Interviewer: How can a small protein grip a site where greasy side chains, which favor burial, sit among polar groups that need partners once water is displaced? Our target is 7,8-dihydroneopterin aldolase from Pentapetalae.

Its sequence is: MTSAGAAVLTDYREMIKGDKLVLRGLKFHGYHGVKPEERKLGQKFLIDVDAWMDLQPAGSSDRLSDTISYTAIYSIVRDVVEGAPHNLLESVAEQIASTVLGKFFQISAVRVQVGKPHVAVLGPIDYLGVEIVRHRTNVVQS

The starting minibinder is: DRKLLEKAVKAVKKSIENNPNLKKIEGKKDTVKLSKDGKVLELTSYYNTTAPYGDDPDAEAAGPRKIEVTVRAELVDGKPPLRISVKNLDQ

Backbone model:
């Protein structure tokens, strides 16, 4: 799978620059979806998170107190994915993003990708997912 | 024009202040710095916070600490990108 997505969004949309925390390949069992089998059997959901924040203080000080806990972000993802079922992957991604931004004032933006492997829409596909980017509110315009 | 930059940093500051772990330090005024070329604006504010940092086992037990939060907006072709920087004032 190629990682070509971020450069495509450079026209009038905000381009996110700078340091970020990166979590890749988080896997949790959840029951999201509208189909009965999804609600009964569940499946492994795949989550990636990027969280933009200034990393220079921690990089200079080598102190844990100058960053935020990757474990806390991991737990937010786990709690959302393993928690109450959502109908849509978009809703799962939105709850993760809003919770991260609400809990960590240091984060200026977050990218959340939520997917499920090996699904059948009309025929089999290897991956189906959504990716959202959320900025801390009211940064866009007048 | 600096009005766009000011609106951007103030909106972010308001969003940050909705965090229940932050309380503004009374009597300590915000500062604003505009770069010489007018393209970068920084708004600095001061808070007491109980928000945990990292996995430091003493962070939650330490009680409130004082921090300096700078919201930086830069005018770059189109919308200003924003950065939030935090400095611990107690250490």
């Amino acid at each position: 799978m190629t990682s070509a997505g971020a450069a495509v969004l450079t026209d009038y949309r905000e381009m996110i620059k700078g340091d970020k925390l990166v979590l890749r390949g988080l896997k949790f069992h959840g029951y999201h979806g509208v189909k009965p089998e999804e609600r009964k059997l569940g499946q492994k959901f795949l989550i990636d998170v990027d969280a933009w924040m200034d990393l220079q203080p921690a990089g200079s000080s080598d102190r844990l107190s100058d960053t935020i806990s990757y474990t806390a972000i991991y737990s937010i993802v786990r709690d959302v994915v393993e928690g109450a079922p959502h109908n849509l992957l978009e809703s799962v991604a939105e709850q993760i993003a809003s919770t991260v931004l609400g809990k960590f004032f240091q984060i200026s933006a977050v990218r959340v990708q939520v997917g499920k492997p090996h699904v059948a829409v009309l025929g089999p596909i290897d991956y189906l997912g959504v990716e959202i980017v959320r900025h801390r509110t009211n940064v866009v315009q007048s | 024009d600096r009005k766009l930059l000011e609106k951007a940093v103030k909106a972010v500051k308001k969003s940050i202040e909705n965090n229940p772990n932050l309380k503004k330090i009374e009597g300590k005024k915000d500062t604003v710095k505009l770069s010489k070329d007018g393209k970068v604006l920084e708004l600095t504010s001061y808070y007491n916070t109980t928000a945990p940092y990292g996995d430091d086992p003493d962070a939650e037990a330490a009680g409130p600490r004082k921090i300096e939060v700078t919201v930086r907006a830069e005018l770059v072709d189109g919308k200003p990108p924003l950065r939030i920087s935090v400095k611990n004032l107690d250490q």

Designer: Structures and outcomes here are all computed by a prediction model, with nothing measured. Each step mutates the binder and is compared with the parent sequence, the best design so far. Residues are the binder's unless I assign them to the target.

Interviewer: What does Lys7Arg/Val86Glu do?

Designer: Lys7, in helix 1, has no stable contact, while Val86, in strand 5, rests against target Phe105. The variant scores below the parent sequence and cannot be placed reliably. A carboxylate beside an aromatic ring is the likelier problem, though the mutations are not separated.

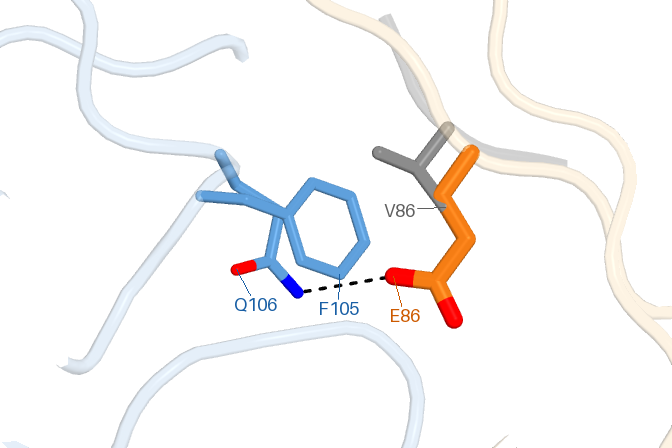
Val86Glu near target Phe105 and Gln106, with the old side chain gray, the new one orange and target residues blue. The close-ups each come from a single predicted structure, whose polar contacts are dashed; the discussion ignores those that don't recur across predictions.

Interviewer: And Ser15Asn/Pro80Ala?

Designer: Ser15, in helix 1, lies against target Arg136; loop residue Pro80 has no regular partner. This pair comes out behind in the prediction, with an uncertain binding mode. Asparagine may fit less well, or losing proline may loosen the loop.

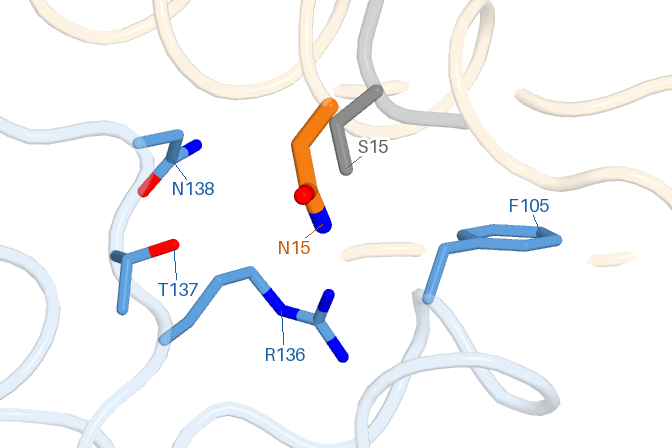
Ser15Asn with target Phe105, Arg136, Thr137 and Asn138.

Interviewer: What about Lys7Ser/Leu22Ala/Glu26Asp?

Designer: Leu22, in strand 1, contacts target Phe105, whereas Lys7 and loop residue Glu26 hold nothing consistently. The combination underperforms in silico, and no dependable pose emerges. Alanine probably covers too little of the ring.

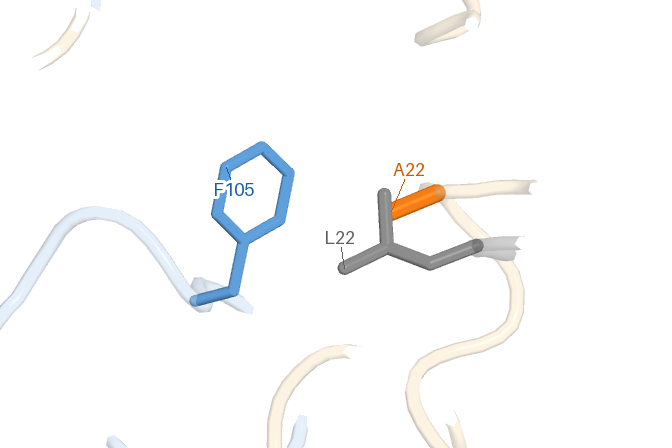
Leu22Ala beside target Phe105.

Interviewer: How does Ile16Gln/Leu22Phe fare?

Designer: Ile16, in helix 1, shares target Phe105 with Leu22. This step scores far below the parent sequence, again without a trustworthy placement. Adding polarity and bulk together plausibly spoils the pocket around that ring.

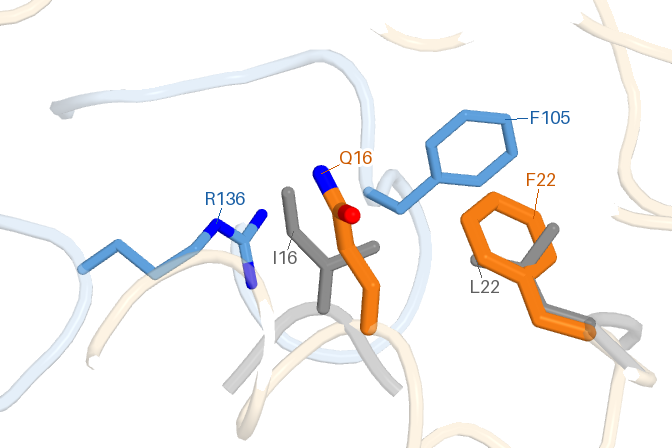
Ile16Gln/Leu22Phe laid onto the earlier pose, with target Phe105 and Arg136.

Interviewer: What happens with Thr49Trp/Lys79Glu?

Designer: Thr49, in strand 3, only grazes target Phe105, and loop residue Lys79 brushes target Glu14 and Val140. The pair comes out ahead in the prediction and is carried forward. The binder shifts, with Trp49 against target Phe105 and Gln106, and Glu79 just reaching target Val139 and Val140. The broad indole probably buries surface that threonine cannot, although either mutation could contribute.

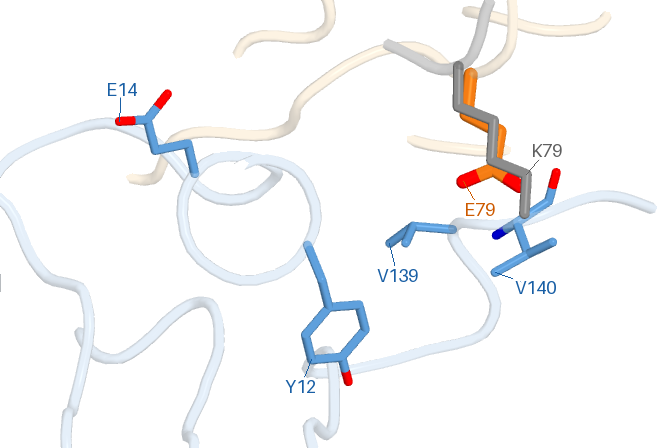
Lys79Glu with target Tyr12, Glu14, Val139 and Val140.

Interviewer: And Asn18Ala/Asn19Val/Arg65Tyr?

Designer: Asn18, in helix 1, has no lasting contact. Loop residue Asn19 hydrogen-bonds to the backbone of target Lys103, and Arg65, in strand 4, forms a salt bridge with target Asp66. The variant scores far above the parent sequence and replaces it.

In a shifted pose, Val19 meets target Lys103 and Phe105, Tyr65 lies on target Ser65, and Ala18 stays unengaged. Trp49 and Pro52 also gain target Phe104, while Tyr53 hydrogen-bonds to the backbone of target Ser69. Exposed polar interactions compete with water, so trading them for packing may seat the binder better. The credit belongs to the group.

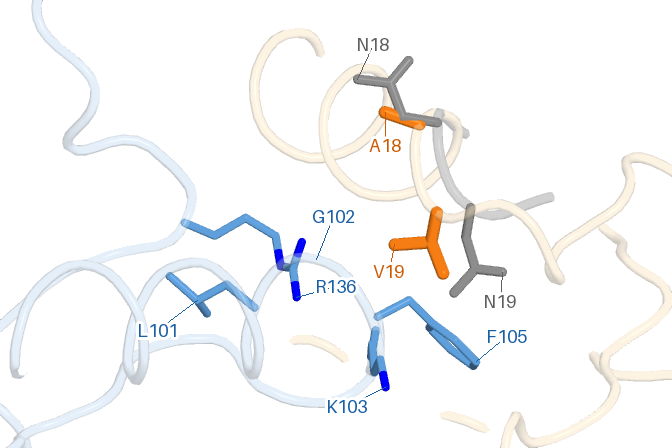
Asn18Ala/Asn19Val near target Lys103, Phe105 and Arg136.

Interviewer: What does Ala61Gly/Ser85Gln do?

Designer: Loop residue Ala61 sits against target Leu64; Ser85, in strand 5, skims target Asp54. The change is predicted to be deleterious. Gln85 still skims that residue, but Gly61 merely brushes target Ser65. Trp49 loses target Gln106, Pro57 loses target Thr71, and Gln91 loses its hydrogen bond to target Arg63. Glycine removes a methyl group and may make the loop too mobile.

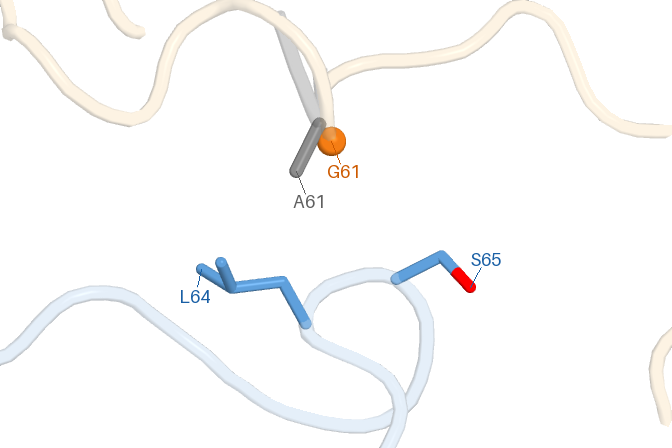
Ala61Gly with target Leu64 and Ser65.

Interviewer: How about Trp49Thr/Pro52Asp/Tyr65Arg?

Designer: Trp49 covers target Phe104, Phe105 and Gln106, loop residue Pro52 meets target Lys103 and Phe104, and Tyr65 touches target Ser65. This step underperforms badly in silico. Thr49 hardly reaches target Phe105 and Asp52 disengages, though Arg65 hydrogen-bonds to the backbone of target Ser65. Tyr53 and Pro57 lose contacts too. Lost nonpolar packing is the likely cost.

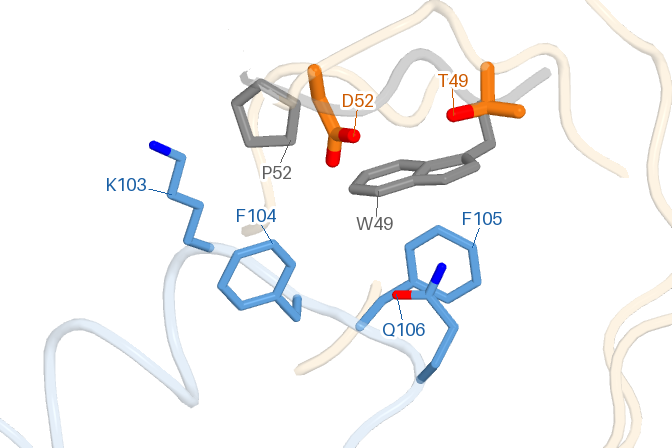
Trp49Thr/Pro52Asp with target Lys103, Phe104, Phe105 and Gln106.

Interviewer: And Pro57Asn/Tyr65Ser?

Designer: Loop residue Pro57 rests on target Thr71, and Tyr65 on target Ser65. The variant comes out far behind in the prediction. Neither replacement holds a contact, and Trp49, Asp56 and Asp58 lose interactions. The original rings may supply both packing surface and support for the loop.

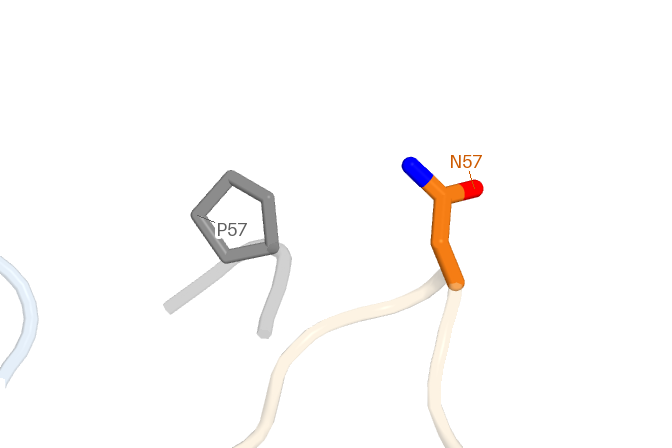
Pro57Asn, with the old binder laid onto the new pose and no target residue close enough to draw.

Interviewer: What follows from Ala11Tyr/Leu22Gln/Pro57Glu?

Designer: Ala11, in helix 1, touches target Thr137; Leu22 and Pro57 meet target Phe105 and Thr71, respectively. The result scores far below the parent sequence, with no reliable pose. Crowding at position 11 or polarity at the other sites could each be responsible.

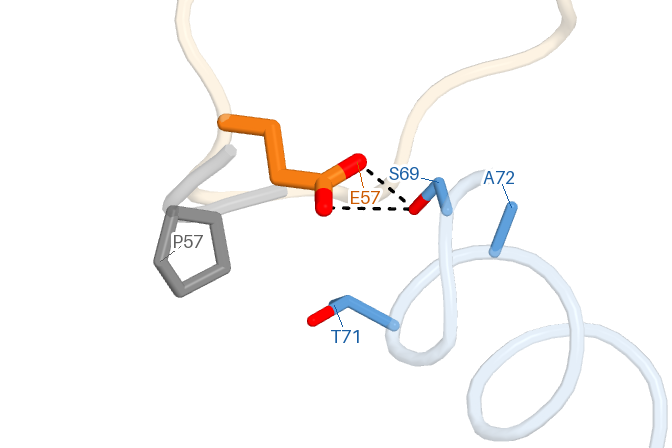
Pro57Glu near target Ser69, Thr71 and Ala72.

Interviewer: What about Tyr53Phe/Asp56Leu/Ile84Glu?

Designer: In the loop, Tyr53 hydrogen-bonds to the backbone of target Ser69 and lies against target Ala72 and Phe104. Asp56 bonds to target Ser69 and the backbone of target Ala72, and touches target Thr71. Ile84, in strand 5, contacts target Gln106 and Ser108. The set is predicted to be strongly deleterious, leaving the placement uncertain. It removes hydrogen-bonding groups and puts charge at a packing site, and either could hurt.

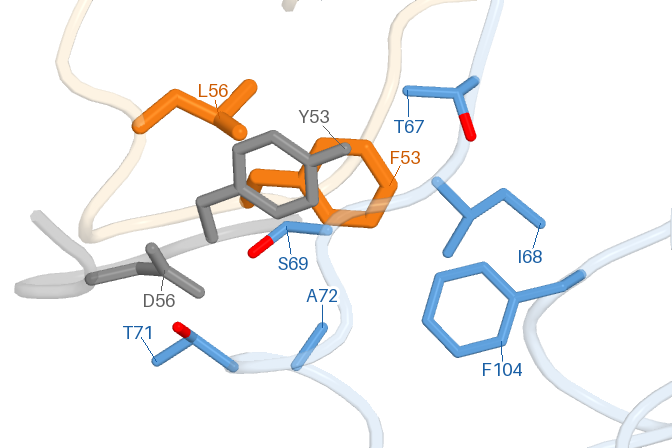
Tyr53Phe/Asp56Leu with target Ser69, Thr71, Ala72 and Phe104.

Interviewer: How does Ala8Ser/Pro52Gln/Asp56Asn fare?

Designer: Ala8, in helix 1, lacks a steady partner; Pro52 meets target Lys103 and Phe104, and Asp56 holds target Ser69, Thr71 and Ala72. The variant falls far behind in the prediction. The binder moves and Gln52 and Asn56 both disengage, while Ser8 grazes target Asn138 and Leu82 gains a backbone hydrogen bond with target Ser108. Aspartate suits the exposed amides at a helix's start, so even similarly shaped asparagine may substitute poorly.

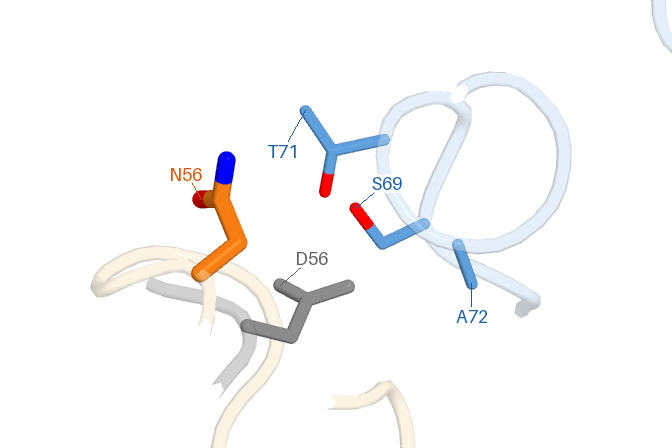
Asp56Asn beside target Ser69, Thr71 and Ala72.

Interviewer: And Asp56Pro/Val76Lys?

Designer: Asp56 has those same partners, and loop residue Val76 has no consistent one. This pair scores far below the parent sequence. Neither new residue engages, Trp49 loses target Phe104 and Gln106, and Pro57 loses target Thr71. Leucine, asparagine and proline all lack the carboxylate, which suggests it matters, although none is tested alone.

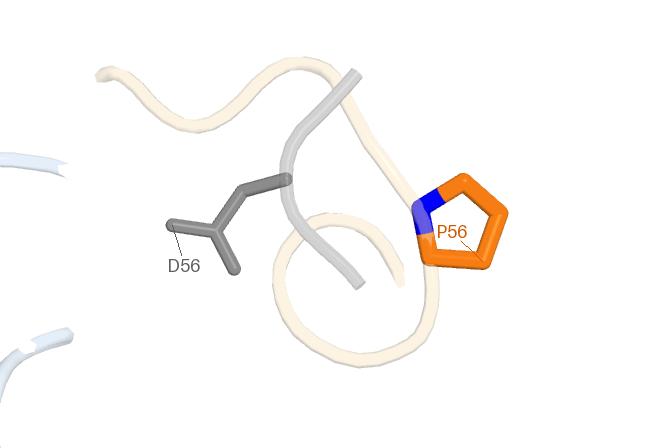
Asp56Pro, with the old binder laid onto the new pose and no target residue within drawing range.

Interviewer: What does Glu79Asp/Leu82Met/Ile84Trp do?

Designer: Glu79 now brushes target Met15, loop residue Leu82 skims target Ser108 and Thr137, and Ile84 sits on target Gln106 and Ser108. The step underperforms heavily in silico. In an altered pose, Trp84 lies on target Arg136 and Thr137, Met82 grazes the target's N-terminal stretch, and Asp79 is free. Asp56 and Pro57 lose target Thr71. Tryptophan may be too large for isoleucine's place.

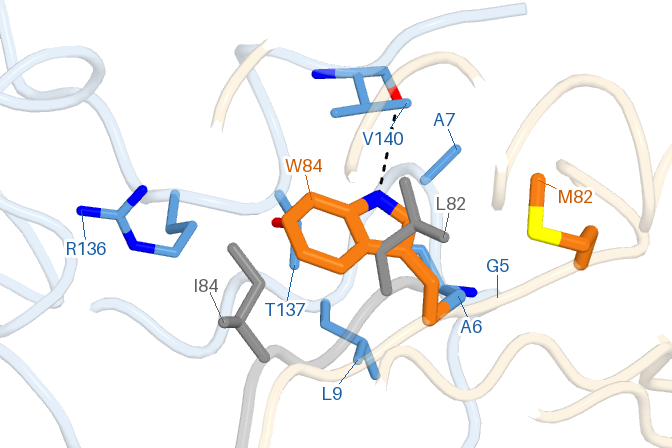
Leu82Met/Ile84Trp, with the old binder laid onto the new pose, near target Ala7, Arg136 and Thr137.

Interviewer: How about Ser15Asn/Asp58Glu/Tyr65Ile?

Designer: Ser15 hydrogen-bonds to target Arg136, loop residue Asp58 to target Ser69, and Tyr65 rests on target Ser65. These mutations are predicted to be highly deleterious. Asn15 keeps its interactions as the pose shifts, but Glu58 and Ile65 detach, and Val19 and Trp49 lose packing. That points tentatively to side-chain length at 58 or shape at 65.

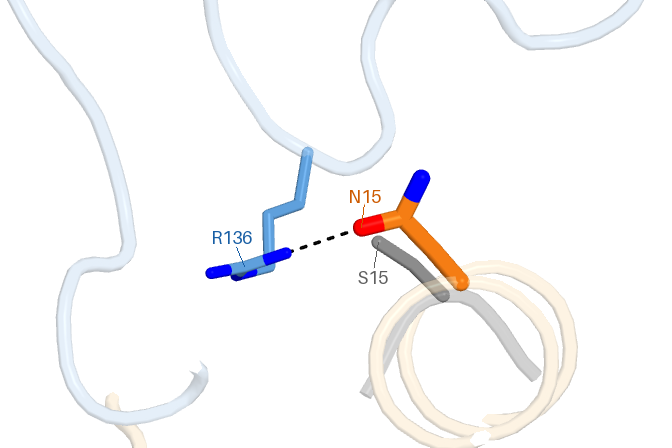
Ser15Asn beside target Arg136.

Interviewer: And Ala11Leu/Ile16Phe?

Designer: Ala11 contacts target Thr137, and Ile16 target Phe105. The pair comes out far behind in the prediction. Both keep their partners, with Leu11 adding target Val140 and Phe16 adding target Arg136. Yet the binder shifts, separating Val19, Trp49 and Tyr53 from target Lys103, Phe104 and Ala72, respectively. Extra bulk on the helix seems to pry other regions away.

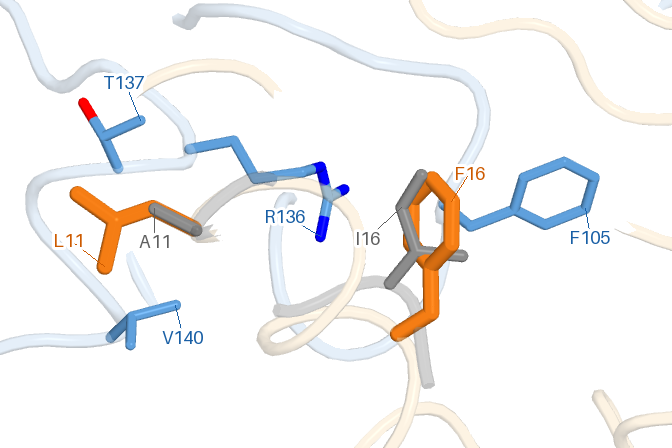
Ala11Leu/Ile16Phe with target Phe105, Arg136, Thr137 and Val140.

Interviewer: What happens with Ile67Val/Ala73Asn?

Designer: Both are in strand 4, where Ile67 meets target Phe105 and Ala73 has no stable partner. The variant outperforms the parent sequence in silico and takes its place. Val67 only grazes the ring, and Asn73 remains unengaged. The contacts do not explain this gain.

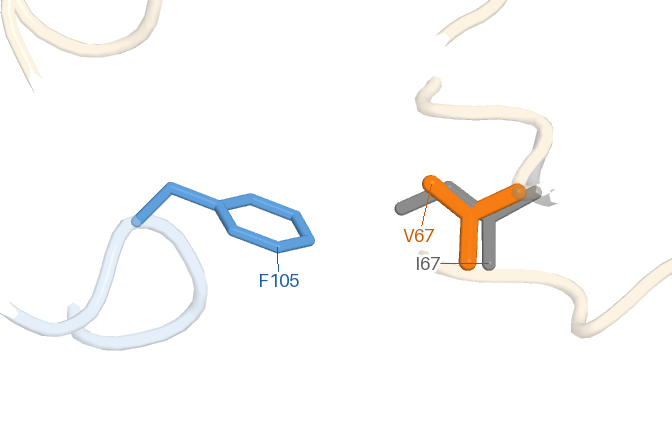
Ile67Val beside target Phe105.

Interviewer: What about Ile16Asp/Glu79Leu?

Designer: Ile16 now lies against target Phe105 and Arg136, while Glu79 brushes target Lys17. This step scores far below the parent sequence. Neither replacement keeps a contact. Leu82 picks up target Arg136, but Ser15 loses its packing there and Val19 loses target Lys103. Burying aspartate is probably costly even near arginine; along with glutamine and phenylalanine, it suggests that position 16 needs a moderate aliphatic side chain.

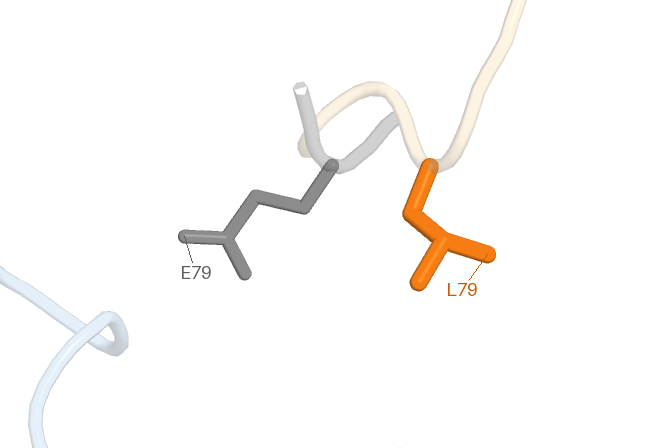
Glu79Leu, with the old binder laid onto the new pose and no target residue near enough to show.

Interviewer: Which design is best overall?

Designer: The one carrying Asn18Ala/Asn19Val/Thr49Trp/Arg65Tyr/Ile67Val/Ala73Asn/Lys79Glu. It scores far above the start, with a confidently predicted interface.

Its sequence is: DRKLLEKAVKAVKKSIEAVPNLKKIEGKKDTVKLSKDGKVLELTSYYNWTAPYGDDPDAEAAGPYKVEVTVRNELVDGEPPLRISVKNLDQ

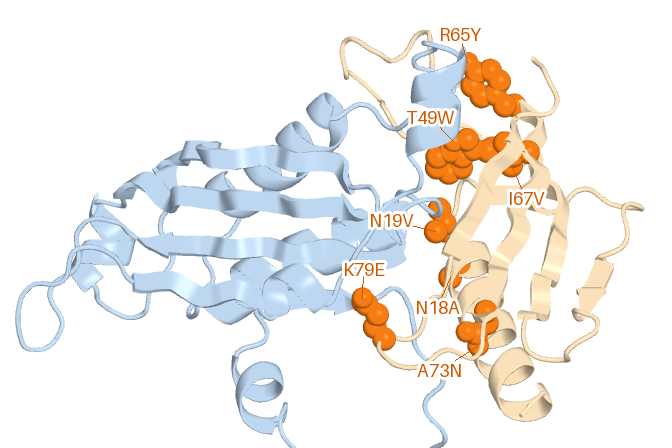
The whole final complex, with the target pale blue, the binder pale orange and side chains that differ from the start as orange spheres.

Interviewer: So what does this target want from a binder?

Designer: The predictions favor a fitted nonpolar surface around target Phe105: aliphatic Ile16, Val19, Leu22, Val69 and Val86, plus the broad ring of Trp49, which joins Pro52 on target Phe104. They also favor a precise loop against target Ser69, Thr71 and Ala72, with hydrogen bonds from Tyr53 and the short carboxylates of Asp56 and Asp58, and with Pro57 retained, perhaps for shape. At the edges, Ser15 meets target Arg136, Ala61 target Leu64, Tyr65 target Ser65, and Ile84 target Ser108.

Since the mutations come in groups, each preference is an inference. The predictions argue against charged or polar replacements in the nonpolar patch, extra bulk at binder positions 11, 16, 22 and 84, and replacing that loop's prolines or Asp56 and Asp58, even with close relatives. They favor added packing only when the rest of the interface stays seated.